A nanobody against the ribosomal processing protease Prp

The surface that this nanobody covers on Prp, a cysteine protease from Ruminococcus, comprises a helix, the loop that follows it and a beta strand. It is largely hydrophobic, with polar groups along the helix and exposed backbone beyond it. The structures and outcomes described here come from computation, not from measurements of binding.

Target sequence: MTKVDFLLHDGLITGFTITDHAEYGEEGSDILCAAISSAAYMTVNTITDILGIVVGVEVKDGYMEVKLEEEDAPKAKTILDGFQLHIQGLKEEYDEFIKIKISEV

Starting nanobody: QVQLVESGGGVVQPGRSLRLSCAASGSVSSIRIMGWYRQAPGKQRELVASITTLYGNKNYADSVKGRFTISRDNSKNTMYLQMNSLKPEDTAVYYCYAYAKILLGLGSFTLYIYWGQGTQVTVSS

Folding the sequences together gives this model.
């Protein structure tokens, strides 16, 4: 089970968290978690290395957090919306393995 | 580890120019963004300009567009801020920063931000 929480302010994504529920013997869950994490790092790479925006990234076992300053969110709107679209597409196919949450900040 | 050495600050009259420099040393290949923040007394630190090291993409605060130019000399790992048409509102401590990636494998990474000591820019009559 992977939970993806999108942090919104005034309709703009300002960040996200990815939490992986560690359960013994869930083989399909490991592949899906890796796919979600890979898309998240592509998102961060675009924001930092192409857009030149500093982001807060925290990574620990089963957890990733990405946060932008509110003033930067409009500049990264396209890639952040693209990431959300991608995760929604994965949930449509793997509904039982992904939880999506929207949090107002 | 990354070390940043700033130079070029000073006191100037309105309408004049200054050029700030920031030389990076250490693990310079890990740096992905370099730039400048400034902080005036009683105000929050604000982004002035940044440049990406791989693609050379530049960002400017609205308040400095058309007056300030950021550039980078890759061969010297040195970043410059050309500040033209200086105004009293530009008075602040200017901080060089570098944003570095540390690769953890399989496309994963973590990020560190490094700061210079700051250099004072004062624009007054």
């Amino acid at each position: 089970m992977t939970k993806v929480d999108f942090l919104l302010h005034d309709g703009l994504i300002t960040g996200f968290t990815i939490t992986d529920h560690a359960e013994y013997g869930e083989e399909g869950s490991d592949i899906l978690c890796a796919a979600i994490s890979s898309a998240a790092y592509m998102t961060v790479n675009t924001i930092t290395d192409i857009l030149g925006i500093v982001v807060g990234v925290e990574v620990k076992d089963g957890y990733m957090e990405v946060k932008l300053e509110e003033e930067d969110a409009p500049k990264a709107k396209t890639i952040l919306d693209g990431f959300q679209l991608h995760i929604q597409g994965l949930k449509e196919e793997y509904d039982e393995f992904i939880k999506i949450k929207i949090s107002e900040v | 580890q990354v070390q940043l050495v700033e130079s070029g600050g000073g006191v100037v009259q309105p309408g004049r120019s200054l050029r700030l420099s920031c030389a990076a040393s250490g693990s310079v290949s890990s740096i992905r963004i370099m730039g400048w923040y400034r902080q005036a007394p009683g105000k929050q630190r604000e982004l002035v300009a940044s440049i990406t090291t791989l693609y050379g993409n530049k960002n400017y605060a609205d308040s400095v567009k058309g007056r300030f130019t950021i550039s980078r000399d890759n061969s010297k790992n040195t970043m410059y801020l050309q500040m033209n048409s200086l105004k009293p509102e530009d008075t602040a401590v200017y901080y060089c920063y570098a944003y570095a990636k540390i690769l953890l494998g399989l496309g994963s990474f973590t990020l560190y931000i490094y700061w210079g000591q700051g250099t004072q820019v004062t624009v007054s009559s």

Both chains are numbered sequentially, without an antibody numbering scheme, and residues belong to the nanobody unless marked as the target's. The three binding loops, CDR1, CDR2 and CDR3, initially span the site from target Tyr41 on the helix to target Val57 on the strand. Each variant is made from, and compared with, the best design so far.

The first variant carries Thr52Tyr in CDR2, where the threonine rests against target Asp49. The substitution is predicted to be severely damaging. No reliable binding arrangement emerges, which suggests that there is too little room for an aromatic ring beside the helix.

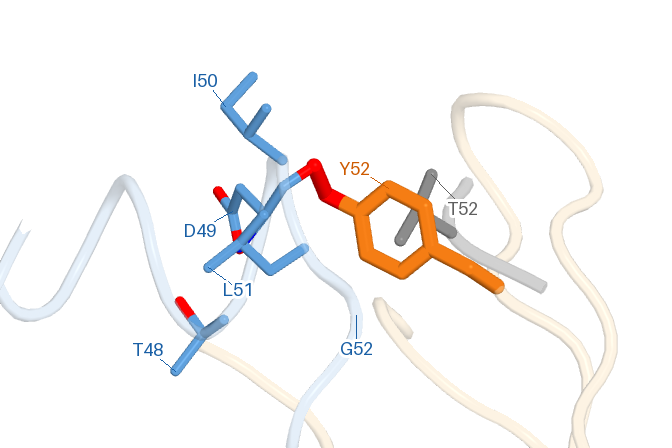
Thr52Tyr near target Asp49 and Ile50, with the old side chain in gray, the new one in orange and target residues in blue. These views use one predicted model apiece and draw its polar contacts as dashes; the text follows the consensus of the predictions, so the two can differ.

Ile33Ala shortens a CDR1 side chain that meets target Thr48, Gly52 and Ile53. This is predicted to be tolerated, though with no gain to justify keeping it. Alanine only grazes target Thr48 and Gly52, but new framework contacts, including those of Tyr37 with target Val54 and Asp72, may compensate.

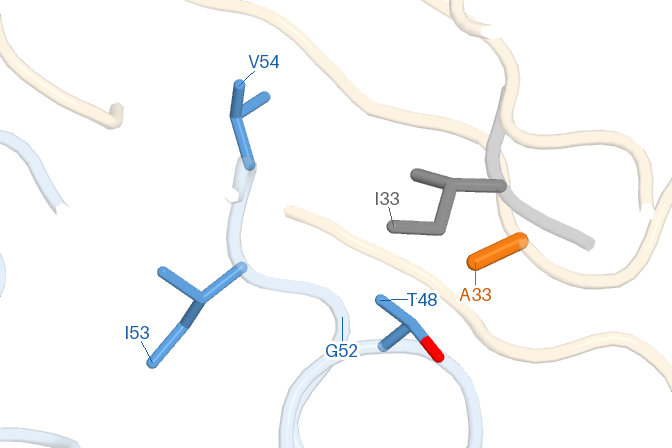
Ile33Ala beside target Thr48, Gly52 and Ile53.

Thr52Lys is paired with Phe109Ser, altering both the contact with target Asp49 and a CDR3 ring that lies against target Tyr41, Val44 and Asn45. The pair is predicted to be highly damaging, and the nanobody's placement becomes uncertain. Crowding by lysine, loss of the ring or both could be responsible.

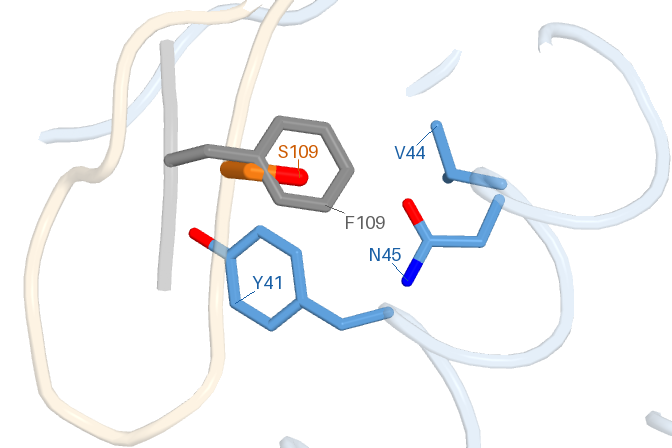
Phe109Ser, superimposed on the earlier complex, near target Tyr41, Val44 and Asn45.

Tyr99Asn replaces a CDR3 residue that touches target Thr48 and Val54 and hydrogen-bonds to the backbone of target Val55. Predicted to be advantageous, it gives a new best design so far. Asparagine keeps the bond and the contact with target Val54, while Thr110 reaches target Val59, Leu111 meets target Val55, and the Phe109 backbone bonds to target Tyr41. The smaller residue may let CDR3 settle along the strand.

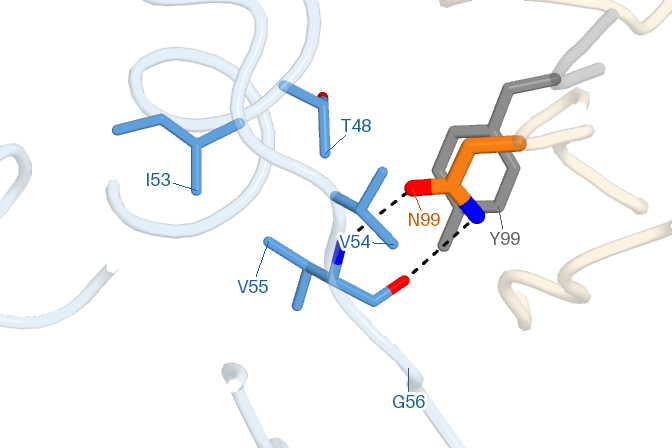
Tyr99Asn beside target Thr48, Val54 and Val55.

In this background, CDR3 residue Ile113 leans on target Val54. The substitution Ile113Asn is predicted to be damaging. Asparagine hardly reaches the valine, Asn99 loses its hold on target Val54 and Val55, and the Phe109 backbone bond disappears. A hydrophobic side chain here probably steadies neighboring contacts as well as its own.

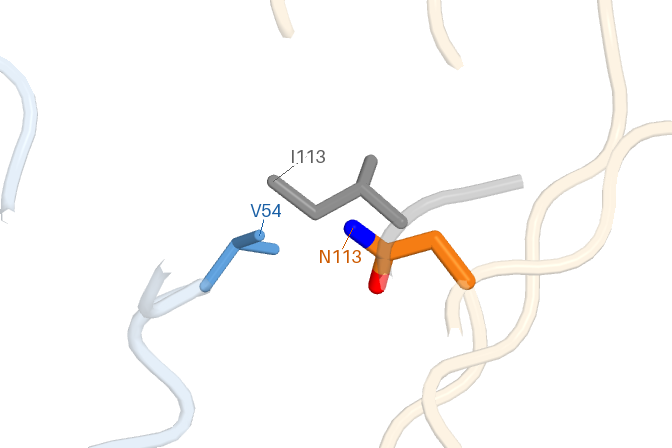
Ile113Asn beside target Val54.

The next variant combines Tyr55Phe, at a CDR2 contact with target Ile50, and Thr110Ile, at a CDR3 contact with target Val59. Together they are predicted to be damaging. Both residues keep their partners, so the contacts offer no explanation; each substitution removes a hydroxyl group, but their effects cannot be separated.

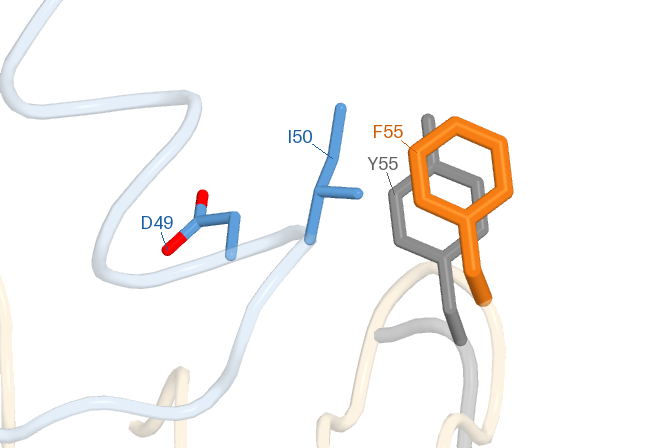
Tyr55Phe near target Asp49 and Ile50.

Ser108, in CDR3, sits against target Tyr41. Enlarging it through Ser108Phe is predicted to be damaging. The ring still meets the tyrosine and Ile113 gains target Val55, but the salt bridge from Arg32 in CDR1 to target Asp49 is lost. Bulk at one end of the helix may shift the nanobody at the other.

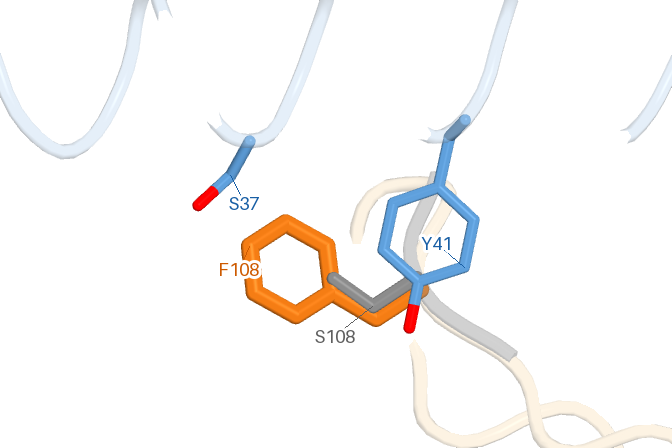
Ser108Phe near target Ser37 and Tyr41.

Tyr112Lys changes a CDR3 residue with no persistent target contact. The substitution is predicted to be advantageous and is carried forward. Lysine makes no steady contact either, so any explanation is indirect, perhaps involving loop conformation or attraction to a target rich in acidic residues.

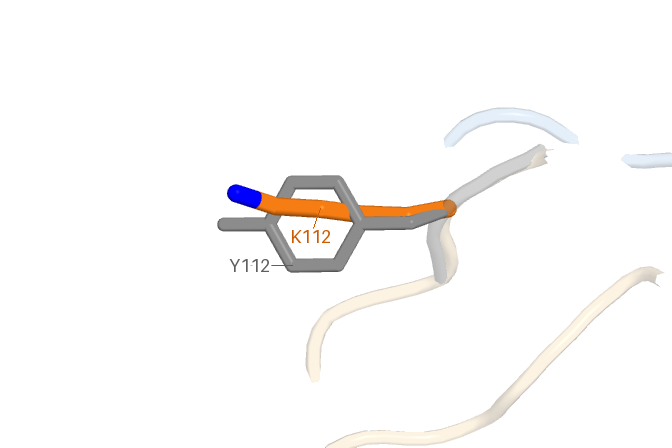
Tyr112Lys, with no target residue close enough to be shown.

Asn99Tyr restores the original residue where asparagine meets target Val54 and the Val55 backbone, while Ser108Arg lengthens the side chain beside target Tyr41. This combination is predicted to be strongly damaging. Both positions retain their partners and Thr110 gains a bond to the target Val57 backbone, but Thr110 leaves target Val59, Ile113 leaves target Val54, and Leu111 loses its backbone pairing with target Val57. Either larger residue could be displacing CDR3.

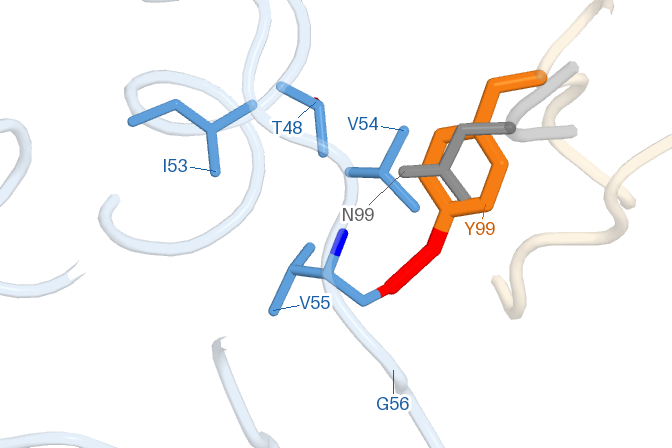
Asn99Tyr beside target Thr48, Val54 and Val55.

Leu104Trp enlarges a CDR3 side chain that touches target Val59, and is predicted to be damaging. Tryptophan reaches the same valine without finding another partner, so its extra bulk apparently buys nothing.

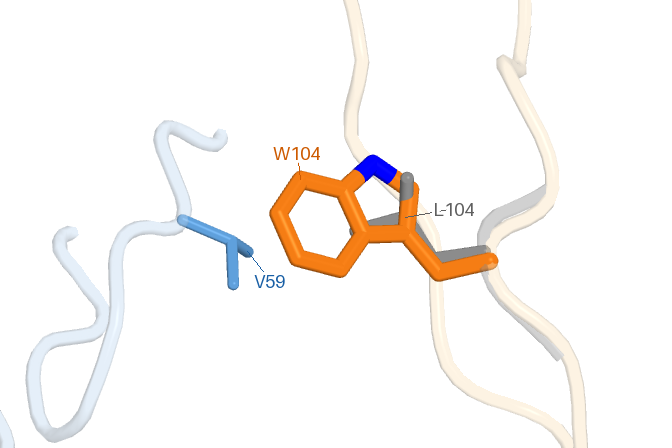
Leu104Trp beside target Val59.

Thr52Phe, at the contact with target Asp49, comes with Leu111Asn, at a residue that touches target Val55 and Val57 and pairs with the latter's backbone. The two are predicted to be severely damaging, leaving no dependable model of the complex. A ring at position 52 recalls the earlier tyrosine, although a polar amide among the valines could also contribute.

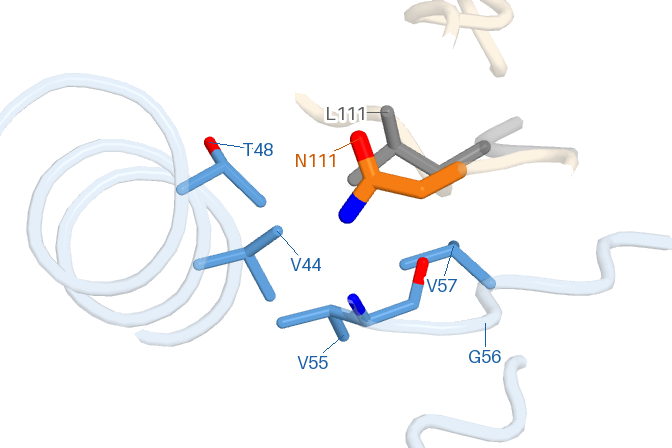
Leu111Asn, superimposed on the earlier complex, near target Val55 and Val57.

Thr110 adjoins target Val59, and the variant Thr110Tyr is predicted to be damaging. Tyrosine meets target Val57 instead, suggesting that the ring cannot occupy the compact threonine's place along the strand.

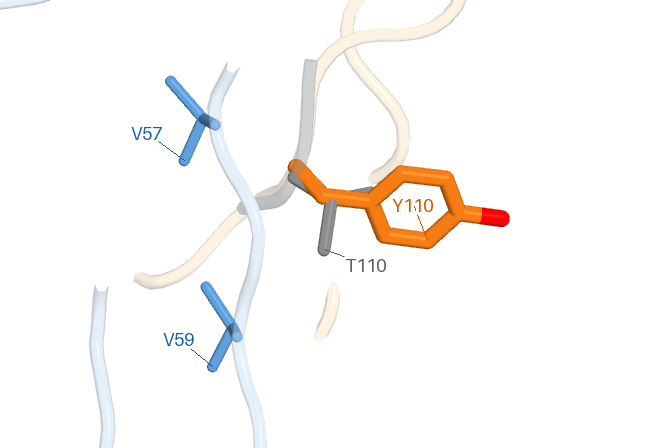
Thr110Tyr near target Val57 and Val59.

Thr52Ile and Tyr55Phe together alter the CDR2 contacts with target Asp49 and Ile50. The variant is predicted to be damaging. Isoleucine touches target Asp49 and Gly52, but phenylalanine leaves target Ile50 and only brushes Asp49. Despite gains by Tyr37 and Ile113, Asn57 loses its bond to the target Ile50 backbone and Arg32 its packing against target Asp49. These more hydrophobic residues seem to seat CDR2 less well, though neither is tested alone.

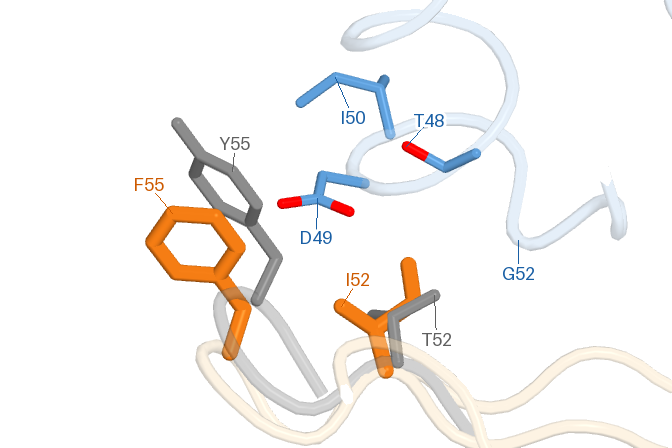
Thr52Ile and Tyr55Phe near target Asp49, Ile50 and Gly52.

In CDR3, Lys101Arg replaces a residue that hydrogen-bonds to target Asn45 and forms a salt bridge with target Asp49, while Leu106Gly removes a side chain with no steady partner. The pair is predicted to be advantageous, and both substitutions are retained. Arginine makes the same interactions as lysine, and glycine makes no lasting contact. Better bonding geometry or an easier turn in the loop could account for the gain.

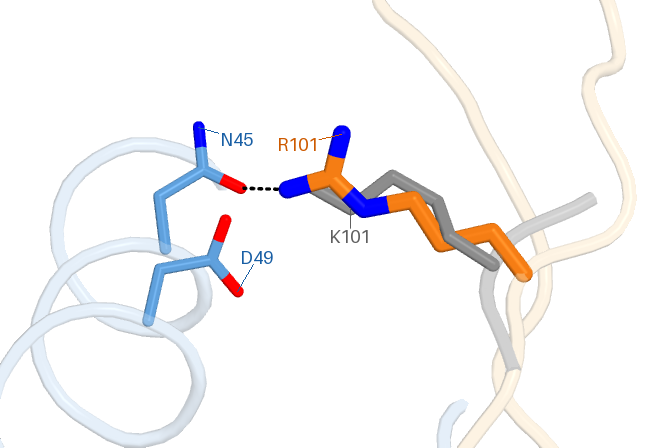
Lys101Arg beside target Asn45 and Asp49.

Tyr55 now lies across target Asp49 and Ile50, and Thr110 remains against target Val59. Combining Tyr55Val with Thr110Ile is predicted to be highly damaging. Valine keeps only target Ile50, isoleucine moves to target Glu58, and Phe109 gains target Val57. The Arg101 salt bridge is lost, as are the contacts of Leu104 and Ser108, suggesting a disturbance across much of the interface.

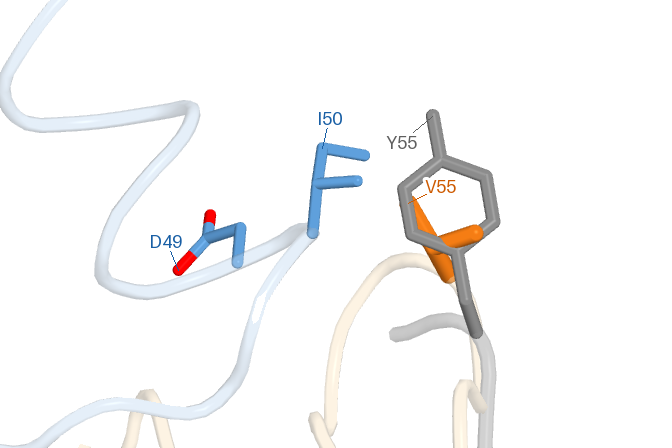
Tyr55Val near target Asp49 and Ile50.

Leu54Arg introduces a positive charge at a CDR2 position that only skims target Asp49. It is predicted to be tolerated, and the best design so far stays unchanged. Arginine is equally peripheral and forms no salt bridge: proximity to an acid does not ensure an ion pair.

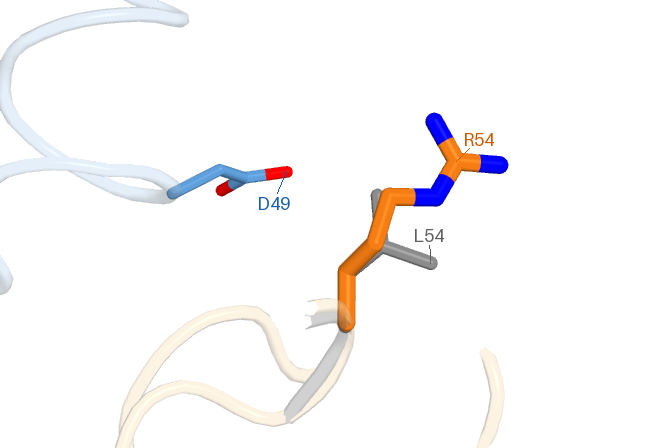
Leu54Arg near target Asp49.

Tyr55Val is next made alone, removing the ring that covers target Asp49 and Ile50. It is predicted to be severely damaging. Valine makes only glancing contact with either residue, probably because it is too short. This substitution could therefore suffice to explain the preceding result with Thr110Ile.

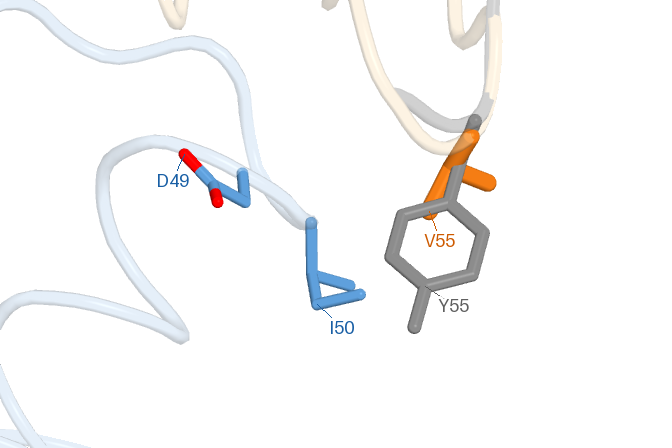
Tyr55Val as a single substitution, near target Asp49 and Ile50.

Asn99Phe changes the residue engaging target Val54 and the Val55 backbone, and Phe109Trp enlarges the ring against target Tyr41, Val44 and Asn45. Together they are predicted to be advantageous, giving a new best design so far. Phenylalanine covers target Thr48, Val54 and Val55 without the former hydrogen bond. Tryptophan spans target Tyr41, Val57 and Val59, and its backbone pairs with that of Val59. Thr110 bonds to the target Val57 backbone and Ser108 reaches target Lys60. This closer fit to the strand apparently outweighs the loss of Arg101's polar interactions and of Ile33's contact with target Val54, though neither substitution can take sole credit.

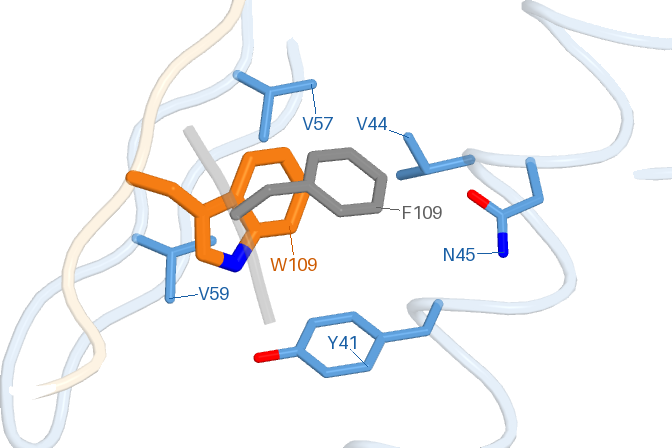
Phe109Trp among target Tyr41, Val44, Val57 and Val59.

Thr52Tyr is made in this background, where threonine both touches target Asp49 and hydrogen-bonds to its backbone. The substitution is predicted to be severely damaging, with no credible docked arrangement. The remodelled CDR3 does not appear to relieve the restriction on size in CDR2.

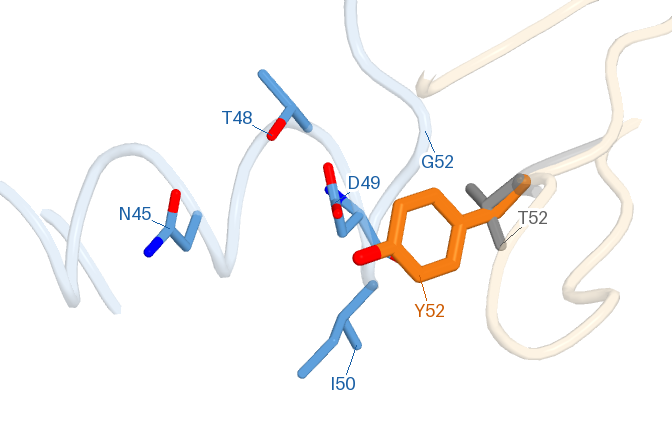
Thr52Tyr, superimposed on the earlier complex, near target Thr48, Asp49 and Ile50.

The best design overall is thus the one produced by Asn99Phe and Phe109Trp. Relative to the start it carries Tyr99Phe, Lys101Arg, Leu106Gly, Phe109Trp and Tyr112Lys, and its interface is confidently modelled and predicted to be far better.

Final nanobody: QVQLVESGGGVVQPGRSLRLSCAASGSVSSIRIMGWYRQAPGKQRELVASITTLYGNKNYADSVKGRFTISRDNSKNTMYLQMNSLKPEDTAVYYCYAFARILLGGGSWTLKIYWGQGTQVTVSS

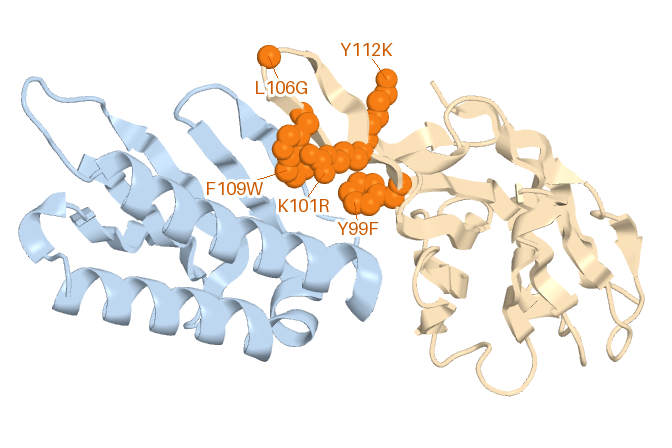
The final complex, with the target in pale blue, the nanobody in pale orange and side chains that differ from the start as orange spheres.

The predictions favor a binder that holds both the end of the target's helix and the neighboring strand. At the helix, this means a small threonine at position 52 and a tyrosine at 55, supported by the salt bridge from Arg32 to target Asp49 and by hydrogen bonds from Asn57 and Asn59 to the backbone of target Ile50 and Leu51. Along the loop and strand, the favored arrangement covers the target's valines with Phe99, Trp109, Leu111 and Ile113, while Trp109 and a compact Thr110 bond to exposed target backbone. Position 99 depends on context: asparagine is preferred to tyrosine alongside Phe109, whereas phenylalanine is favored as a pair with Trp109. Lys112 is also favored, without a direct contact, as is the combination of Arg101 and Gly106. The predictions argue against large side chains at 52, a short valine at 55, a polar asparagine at 113, and added aromatic bulk at 104, 108 or 110.